# Nanobody substitutions against an AsnC/Lrp ligand binding domain

The target is a transcription regulator AsnC/Lrp ligand binding domain-containing protein from the TACK group.

Target sequence: MESYLLLECSSGSVWKVANTIIEIEGVKMAHVVTGNYDVIAFAEFSNIDELTSIIQKVQSLKGVQKTQTAVAMPKQNL

Starting nanobody, numbered sequentially along the chain: DVQLQESGGGLVQAGGSLRLSCAASGSLDDFYIVGWWRQAPGKEREFVARILDGSITYLADSVKGRFTISIDSAENTLALQMNRLKPEDTAVYYCFARDDRPYWGQGTQVTVSS

In silico complex, binder last:
Amino acid sequence: MESYLLLECSSGSVWKVANTIIEIEGVKMAHVVTGNYDVIAFAEFSNIDELTSIIQKVQSLKGVQKTQTAVAMPKQNL
Amino acid sequence: DVQLQESGGGLVQAGGSLRLSCAASGSLDDFYIVGWWRQAPGKEREFVARILDGSITYLADSVKGRFTISIDSAENTLALQMNRLKPEDTAVYYCFARDDRPYWGQGTQVTVSS
Repeated sequence: MESYLLLECSSGSVWKVANTIIEIEGVKMAHVVTGNYDVIAFAEFSNIDELTSIIQKVQSLKGVQKTQTAVAMPKQNL
Repeated sequence: DVQLQESGGGLVQAGGSLRLSCAASGSLDDFYIVGWWRQAPGKEREFVARILDGSITYLADSVKGRFTISIDSAENTLALQMNRLKPEDTAVYYCFARDDRPYWGQGTQVTVSS
């Protein structure tokens, strides 16, 4: 199972957040981005408890102000 | 530049305990990551434990339940408490810290005899 993590960060913290969040177990990619969010990360997890753990760790990072989680729906096999 | 200095290594019998310390010339609270790595003879350096952003802890599976990592902010030291040591824990233990770049200590030898 996979999810995107969409972060709003305090001014001056975006690179520190991106460089730290990539080190959380399950996080596979993280980028400082343009647009309405400051950092977008991608995470893999096996169950909802693991996702909850990842979200809690991300929310605990200094400079993270708001988080949004977008769980990827499974691809349809055609 | 940041300098890291390990201490507390030595010889201990299997089942025993050691406490490693790492002193830093700069504040440990300024790093994204602090931790411990180890290297046994003839092996690659391997992860042991780390703290992210001063609060999130990870331990290698091989040491979970036996080792504890902590920061003493008052003394500005990183510690590794190692309990129930096994001969397989024998290695040089390196203190590690990272902000935009990595910093390594010189290492301290830990030897666990059976």

Every structure and outcome here comes from a prediction model, with nothing measured in the lab.

## Ile33Asn/Asp53Gln

This design ranks worse than the starting nanobody, which remains the parent. In the parent, Ile33 in CDR1 lies against target Glu23, while Asp53 in CDR2 touches target Leu61 and Lys62 and hydrogen-bonds to the Lys62 backbone. The variant cannot be placed reliably. Losing either a nonpolar surface or a negative charge beside a lysine could be responsible.

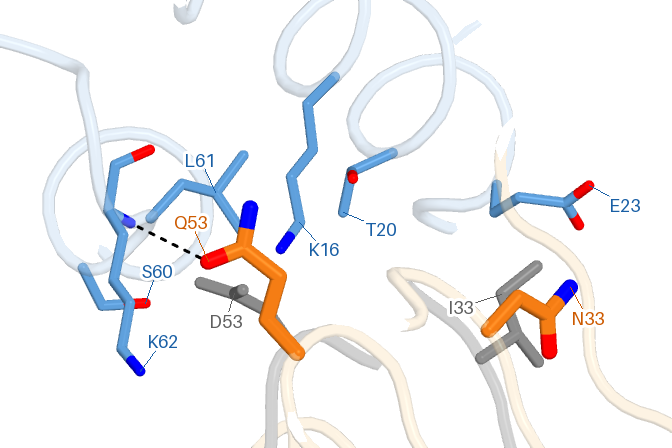
Ile33Asn/Asp53Gln near target Glu23, Leu61 and Lys62, with old side chains gray, new ones orange and target residues blue. These views use one predicted model apiece and draw its polar contacts as dashes; the text counts only contacts that most of the models share.

## Asp53Leu/Ile56Val

The pair is predicted to be harmful. Leucine removes the binder's acidic group near target Lys62, and valine shortens the CDR2 side chain that rests on target Lys57. No dependable binding geometry emerges, and this design alone cannot apportion the cost.

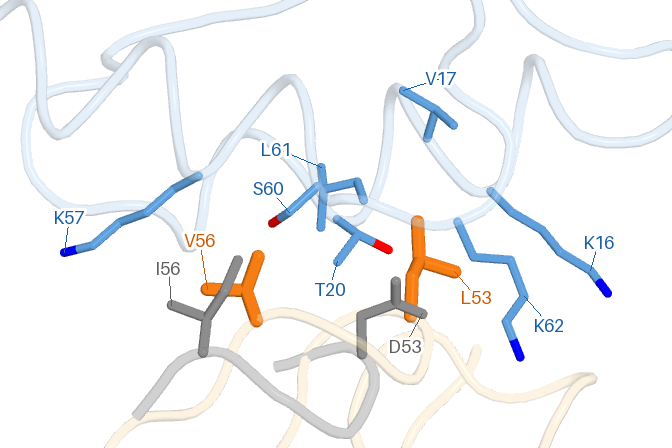
Asp53Leu/Ile56Val with target Lys57, Leu61 and Lys62.

## Tyr58His

Histidine here is expected to make a much weaker binder. The parent's Tyr58, in CDR2, covers target loop residues Ile24 and Glu25 and hydrogen-bonds to the Glu25 backbone. The variant has no trustworthy pose, but a smaller, more polar ring plausibly fits this loop less well.

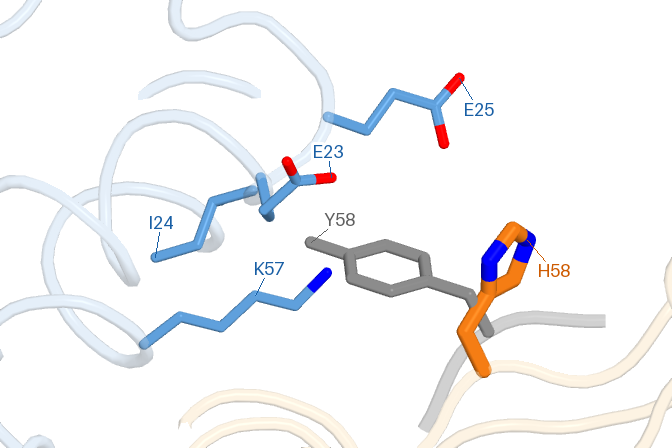
Tyr58His beside target Ile24 and Glu25.

## Ile56Val

On its own, Ile56Val ranks worse than the parent. Valine still lies against target Lys57, and binder Ser55 even gains a hydrogen bond to target Ser60, so the contacts do not explain the drop. Isoleucine's extra carbon may simply give a closer fit.

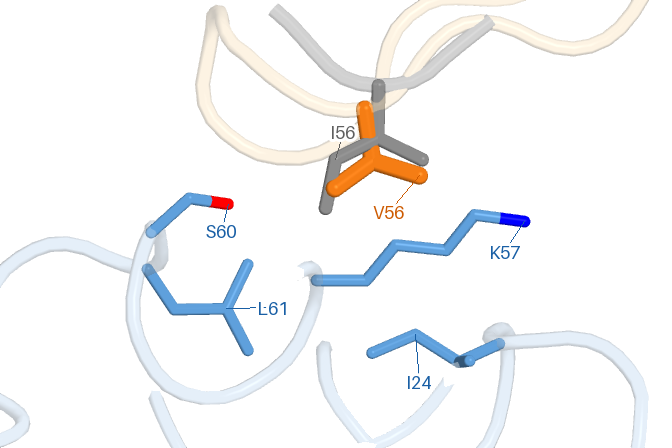
Ile56Val among target Ile24, Lys57, Ser60 and Leu61.

## Tyr58Trp

This substitution is predicted to destabilize the complex severely, and the binder's placement becomes uncertain. Tryptophan offers more ring surface than tyrosine for target Ile24 and Glu25, but has a different outline and no hydroxyl. Taken with the histidine result, this suggests that aromatic character alone is not enough.

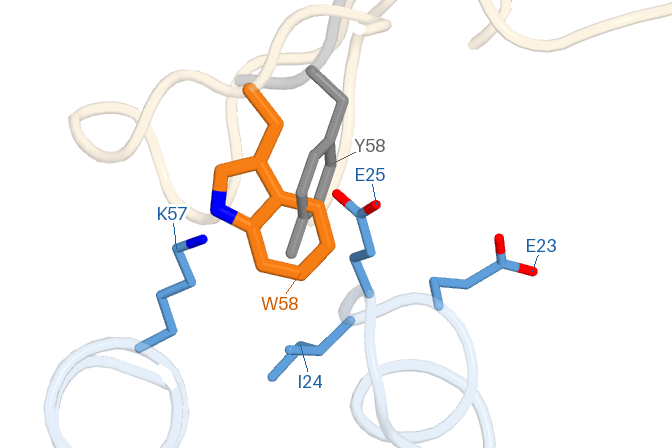
Tyr58Trp beside target Ile24 and Glu25.

## Tyr32Asp/Asp53Tyr

This design is expected to be a weaker binder. The parent's Tyr32, in CDR1, rests on target helix residues Lys16 and Asn19. Aspartate could complement the lysine's charge but gives up the ring, while tyrosine at binder position 53 replaces a small acid with a bulky neutral group near target Lys62. The pose is unresolved, and either change could be at fault.

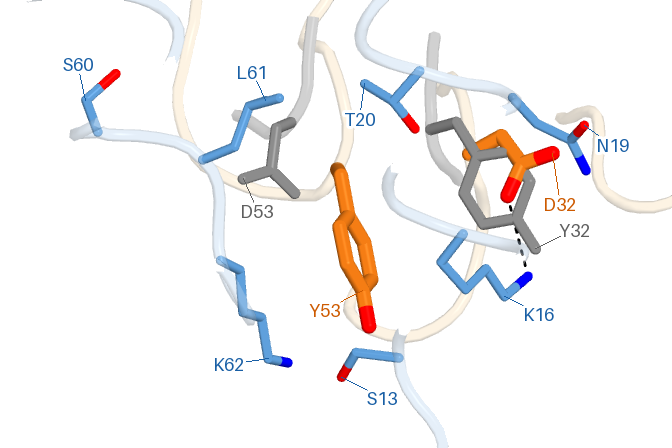
Tyr32Asp/Asp53Tyr with target Lys16, Asn19, Leu61 and Lys62.

## Ile33Tyr/Ile56Glu

The combination ranks far worse. It puts a large ring where binder Ile33 meets target Glu23, and a charge where binder Ile56 meets target Lys57. Glutamate might seem a natural partner for lysine, but lysine's long hydrocarbon stem also suits a nonpolar neighbor. Without a reliable pose, crowding at 33 and lost packing at 56 are both possible.

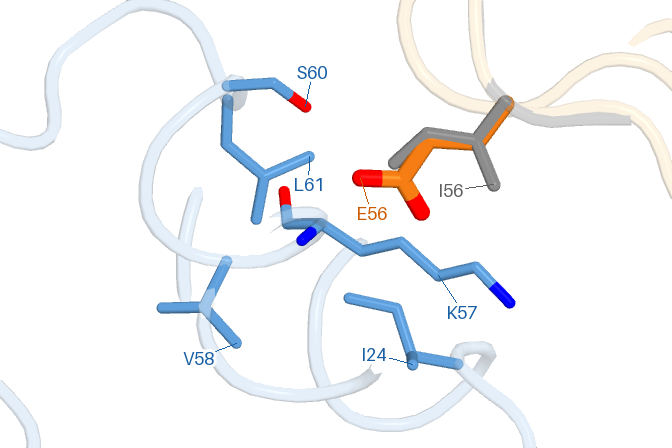
Ile56Glu laid onto the parent's pose, near target Ile24, Lys57 and Leu61.

## Tyr32His/Tyr58Trp

Replacing both tyrosines is predicted to be very harmful, and the model finds no convincing arrangement. Histidine offers a smaller ring to target Lys16 and Asn19, while tryptophan again replaces the partner of target Ile24 and Glu25. Tyr58Trp carries a large penalty alone, so little can be learned about His32.

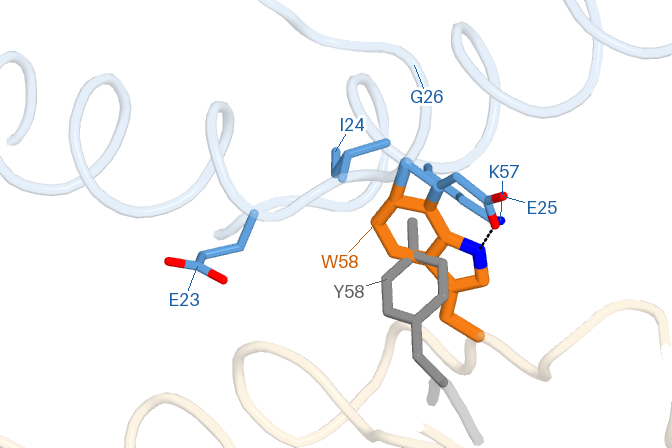
Tyr58Trp near target Ile24, Glu25 and Lys57.

## Ile56Thr

Threonine is expected to give a far weaker binder. It keeps isoleucine's branching but is shorter and carries a hydroxyl. Valine, of nearly the same size, preserves the contact with target Lys57 at a smaller cost, whereas threonine leaves the pose in doubt. The comparison suggests that this position needs nonpolar character as well as size.

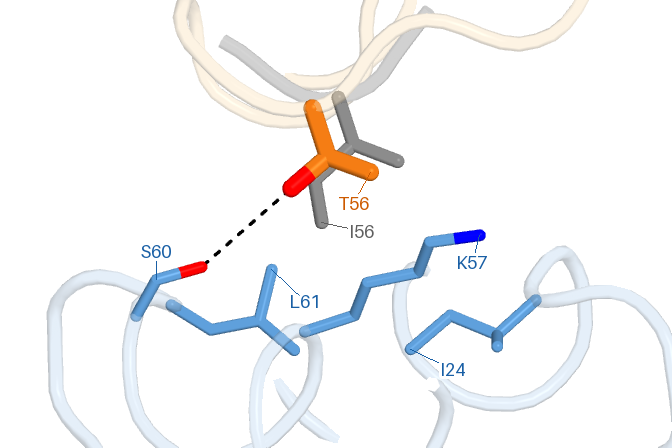
Ile56Thr among target Ile24, Lys57, Ser60 and Leu61.

## Ile33Pro/Leu52Lys

This pair is predicted to destabilize the complex greatly. In the parent, Ile33 touches target Glu23, and Leu52 in CDR2 touches both Glu23 and Ile24. Proline may distort the binder's backbone, and lysine, although complementary to glutamate, brings a charge next to the target's nonpolar Ile24. Neither idea can be checked, since the variant has no credible pose.

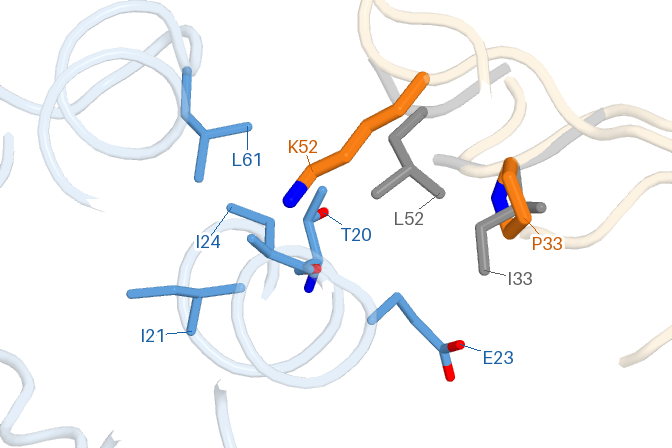
Ile33Pro/Leu52Lys laid onto the parent's pose, near target Thr20, Glu23 and Ile24.

## Asp53Glu

Even this conservative substitution ranks worse, leaving the starting nanobody as the parent. Glutamate keeps the negative charge and adds one methylene, yet the complex is no longer modelled with confidence. Aspartate's short reach probably matters for fitting against target Leu61 and Lys62, which is consistent with the paired designs carrying glutamine, leucine or tyrosine here.

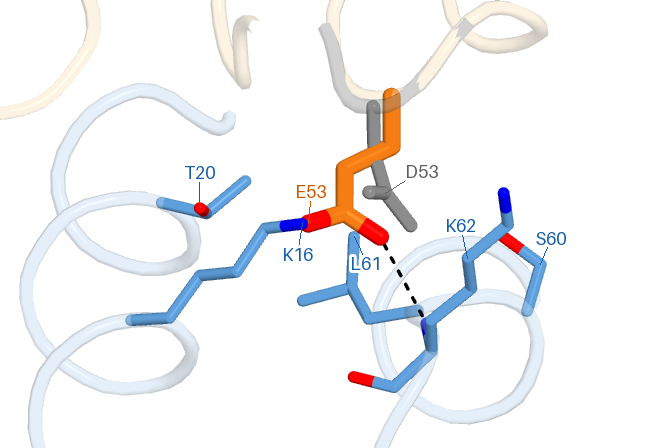
Asp53Glu beside target Leu61 and Lys62.

## Tyr32Trp

Tryptophan at position 32 is expected to make a much stronger binder, and this design becomes the parent. Like tyrosine, it lies against target Lys16 and Asn19, and its broader ring probably covers that stretch of helix more fully. Elsewhere, binder Tyr58 gains a hydrogen bond to target Lys57, while Arg98 in CDR3 loses its salt bridge to target Glu23. That salt bridge appears dispensable in this setting.

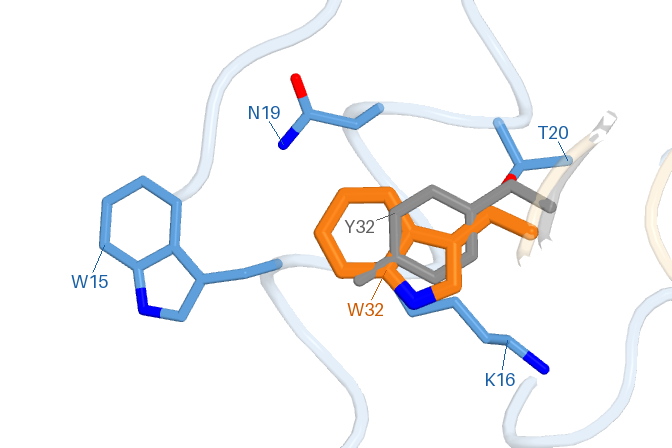
Tyr32Trp with target Trp15, Lys16, Asn19 and Thr20.

## Arg50Tyr

Against the new parent, Arg50Tyr is predicted to be highly harmful. Arg50, in CDR2, hydrogen-bonds to the backbone of target Glu23, and the tyrosine variant cannot be positioned with any certainty. A rigid, neutral ring is probably a poor stand-in for a flexible, positive hydrogen-bond donor beside this acidic part of the target.

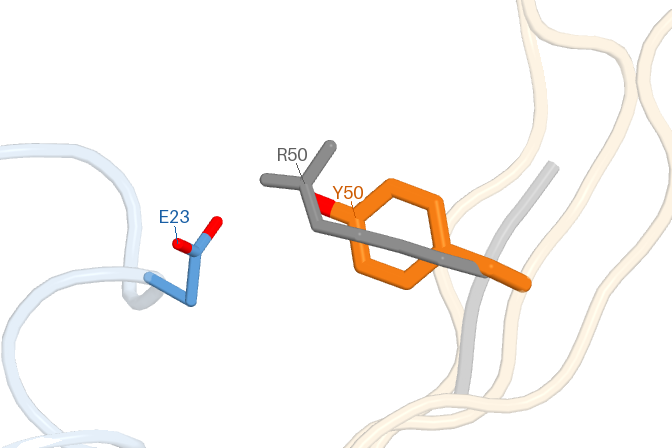
Arg50Tyr next to target Glu23.

## Tyr58Ile

This design ranks far worse. The parent's Tyr58 covers target Ile24 and Glu25 and hydrogen-bonds to Lys57 and the Glu25 backbone, whereas isoleucine only grazes Glu23 and Ile24. Binder Leu52 also trades its contact with target Ile24 for one with Thr20. With histidine and tryptophan also faring badly, the position seems to need tyrosine's particular combination of shape and hydrogen bonding.

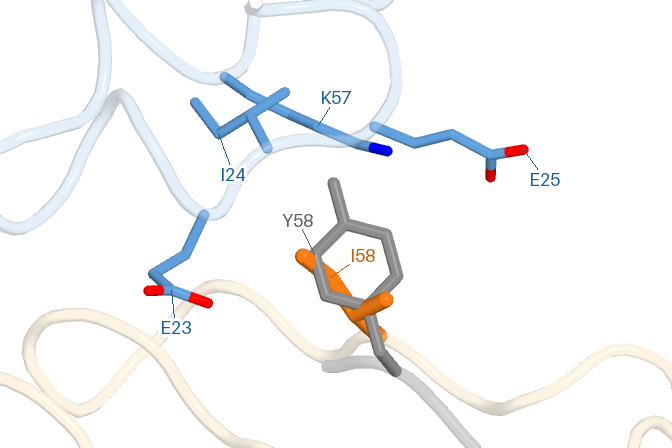
Tyr58Ile among target Glu23, Ile24, Glu25 and Lys57.

## Ser55Gly

Glycine is predicted to destabilize the complex substantially. Ser55, in CDR2, only brushes target Ser60, and glycine makes no consistent contact. Binder Leu52 picks up target Thr20, but binder Asp53 loses target Leu61 and binder Tyr58 loses its hydrogen bond to target Lys57. The penalty is large for so light a contact, so glycine may be loosening the loop that positions these residues.

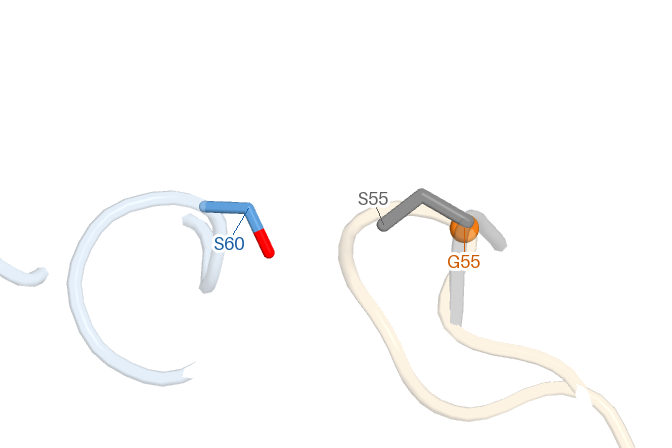
Ser55Gly opposite target Ser60.

## Trp32Ile/Ile56Tyr

This design is expected to be a far weaker binder, and its pose is undetermined. Isoleucine removes the broad ring from target Lys16 and Asn19, while tyrosine puts a bulky one against target Lys57. Both positions have already shown sensitivity to single substitutions, so either could account for the loss.

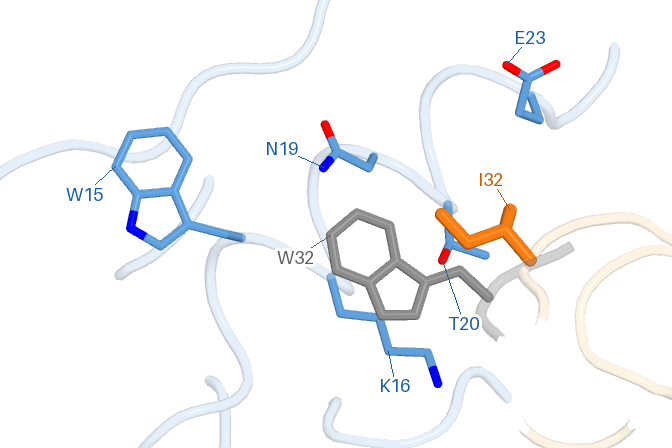
Trp32Ile near target Trp15, Lys16 and Asn19.

## Phe31Leu/Ser55Val

The pair is predicted to be helpful and is carried forward. Neither phenylalanine nor leucine at CDR1 position 31 makes steady contact with the target, whereas Val55 sits against target Ser60, which serine only brushed. Binder Asp53 gains contact with target Lys16 and binder Ile56 with target Ile24, although Tyr58 loses its hydrogen bond to target Lys57. A branched side chain may fill space and steady CDR2, the reverse of glycine's apparent effect. Valine is not tested alone, however, so Leu31 may contribute indirectly.

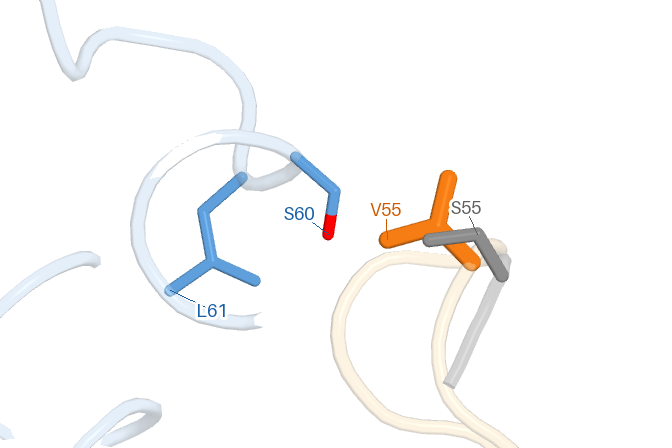
Ser55Val beside target Ser60 and Leu61.

## What this target wants from a binder

The best design is Phe31Leu/Tyr32Trp/Ser55Val. It ranks far better than the starting nanobody, and its predicted interface is moderately confident.

Final sequence: DVQLQESGGGLVQAGGSLRLSCAASGSLDDLWIVGWWRQAPGKEREFVARILDGVITYLADSVKGRFTISIDSAENTLALQMNRLKPEDTAVYYCFARDDRPYWGQGTQVTVSS

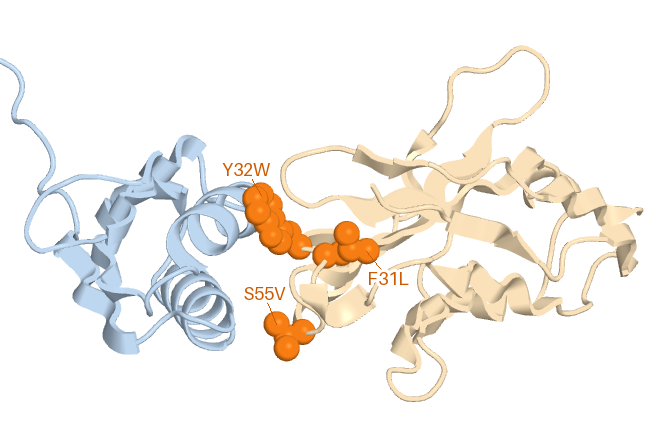
The final complex, with the target pale blue, the binder pale orange and side chains that differ from the start as orange spheres.

The predictions favor an interface carried by CDR2 and binder positions 32 and 33 in CDR1. The clearest gain comes from a large aromatic side chain at 32, where tryptophan in the final model lies against target Trp15, Lys16 and Asn19.

They also favor aliphatic side chains across the middle of the site. Binder Ile56 reaches target Ile24, Lys57 and Leu61, and is preferred to valine or threonine. Binder Leu52 meets target Thr20, Glu23 and Ile24, Ile33 meets target Glu23, and Val55 meets target Ser60. Support for these last three is less direct, because it comes from paired substitutions.

Three polar binder residues are favored as they stand. The short, acidic Asp53 forms modelled salt bridges with target Lys16 and Lys62 and a hydrogen bond to the Lys62 backbone. Arg50 hydrogen-bonds to the target's Glu23 backbone, and Tyr58 to its Glu25 backbone while covering Ile24.

The predictions argue against histidine, tryptophan or isoleucine at binder position 58, tyrosine at 50, glycine at 55, a smaller or more polar residue at 56, and a longer acid at 53. Close chemical similarity is no guarantee on this surface, where even one carbon added at 53 or removed at 56 is expected to weaken binding.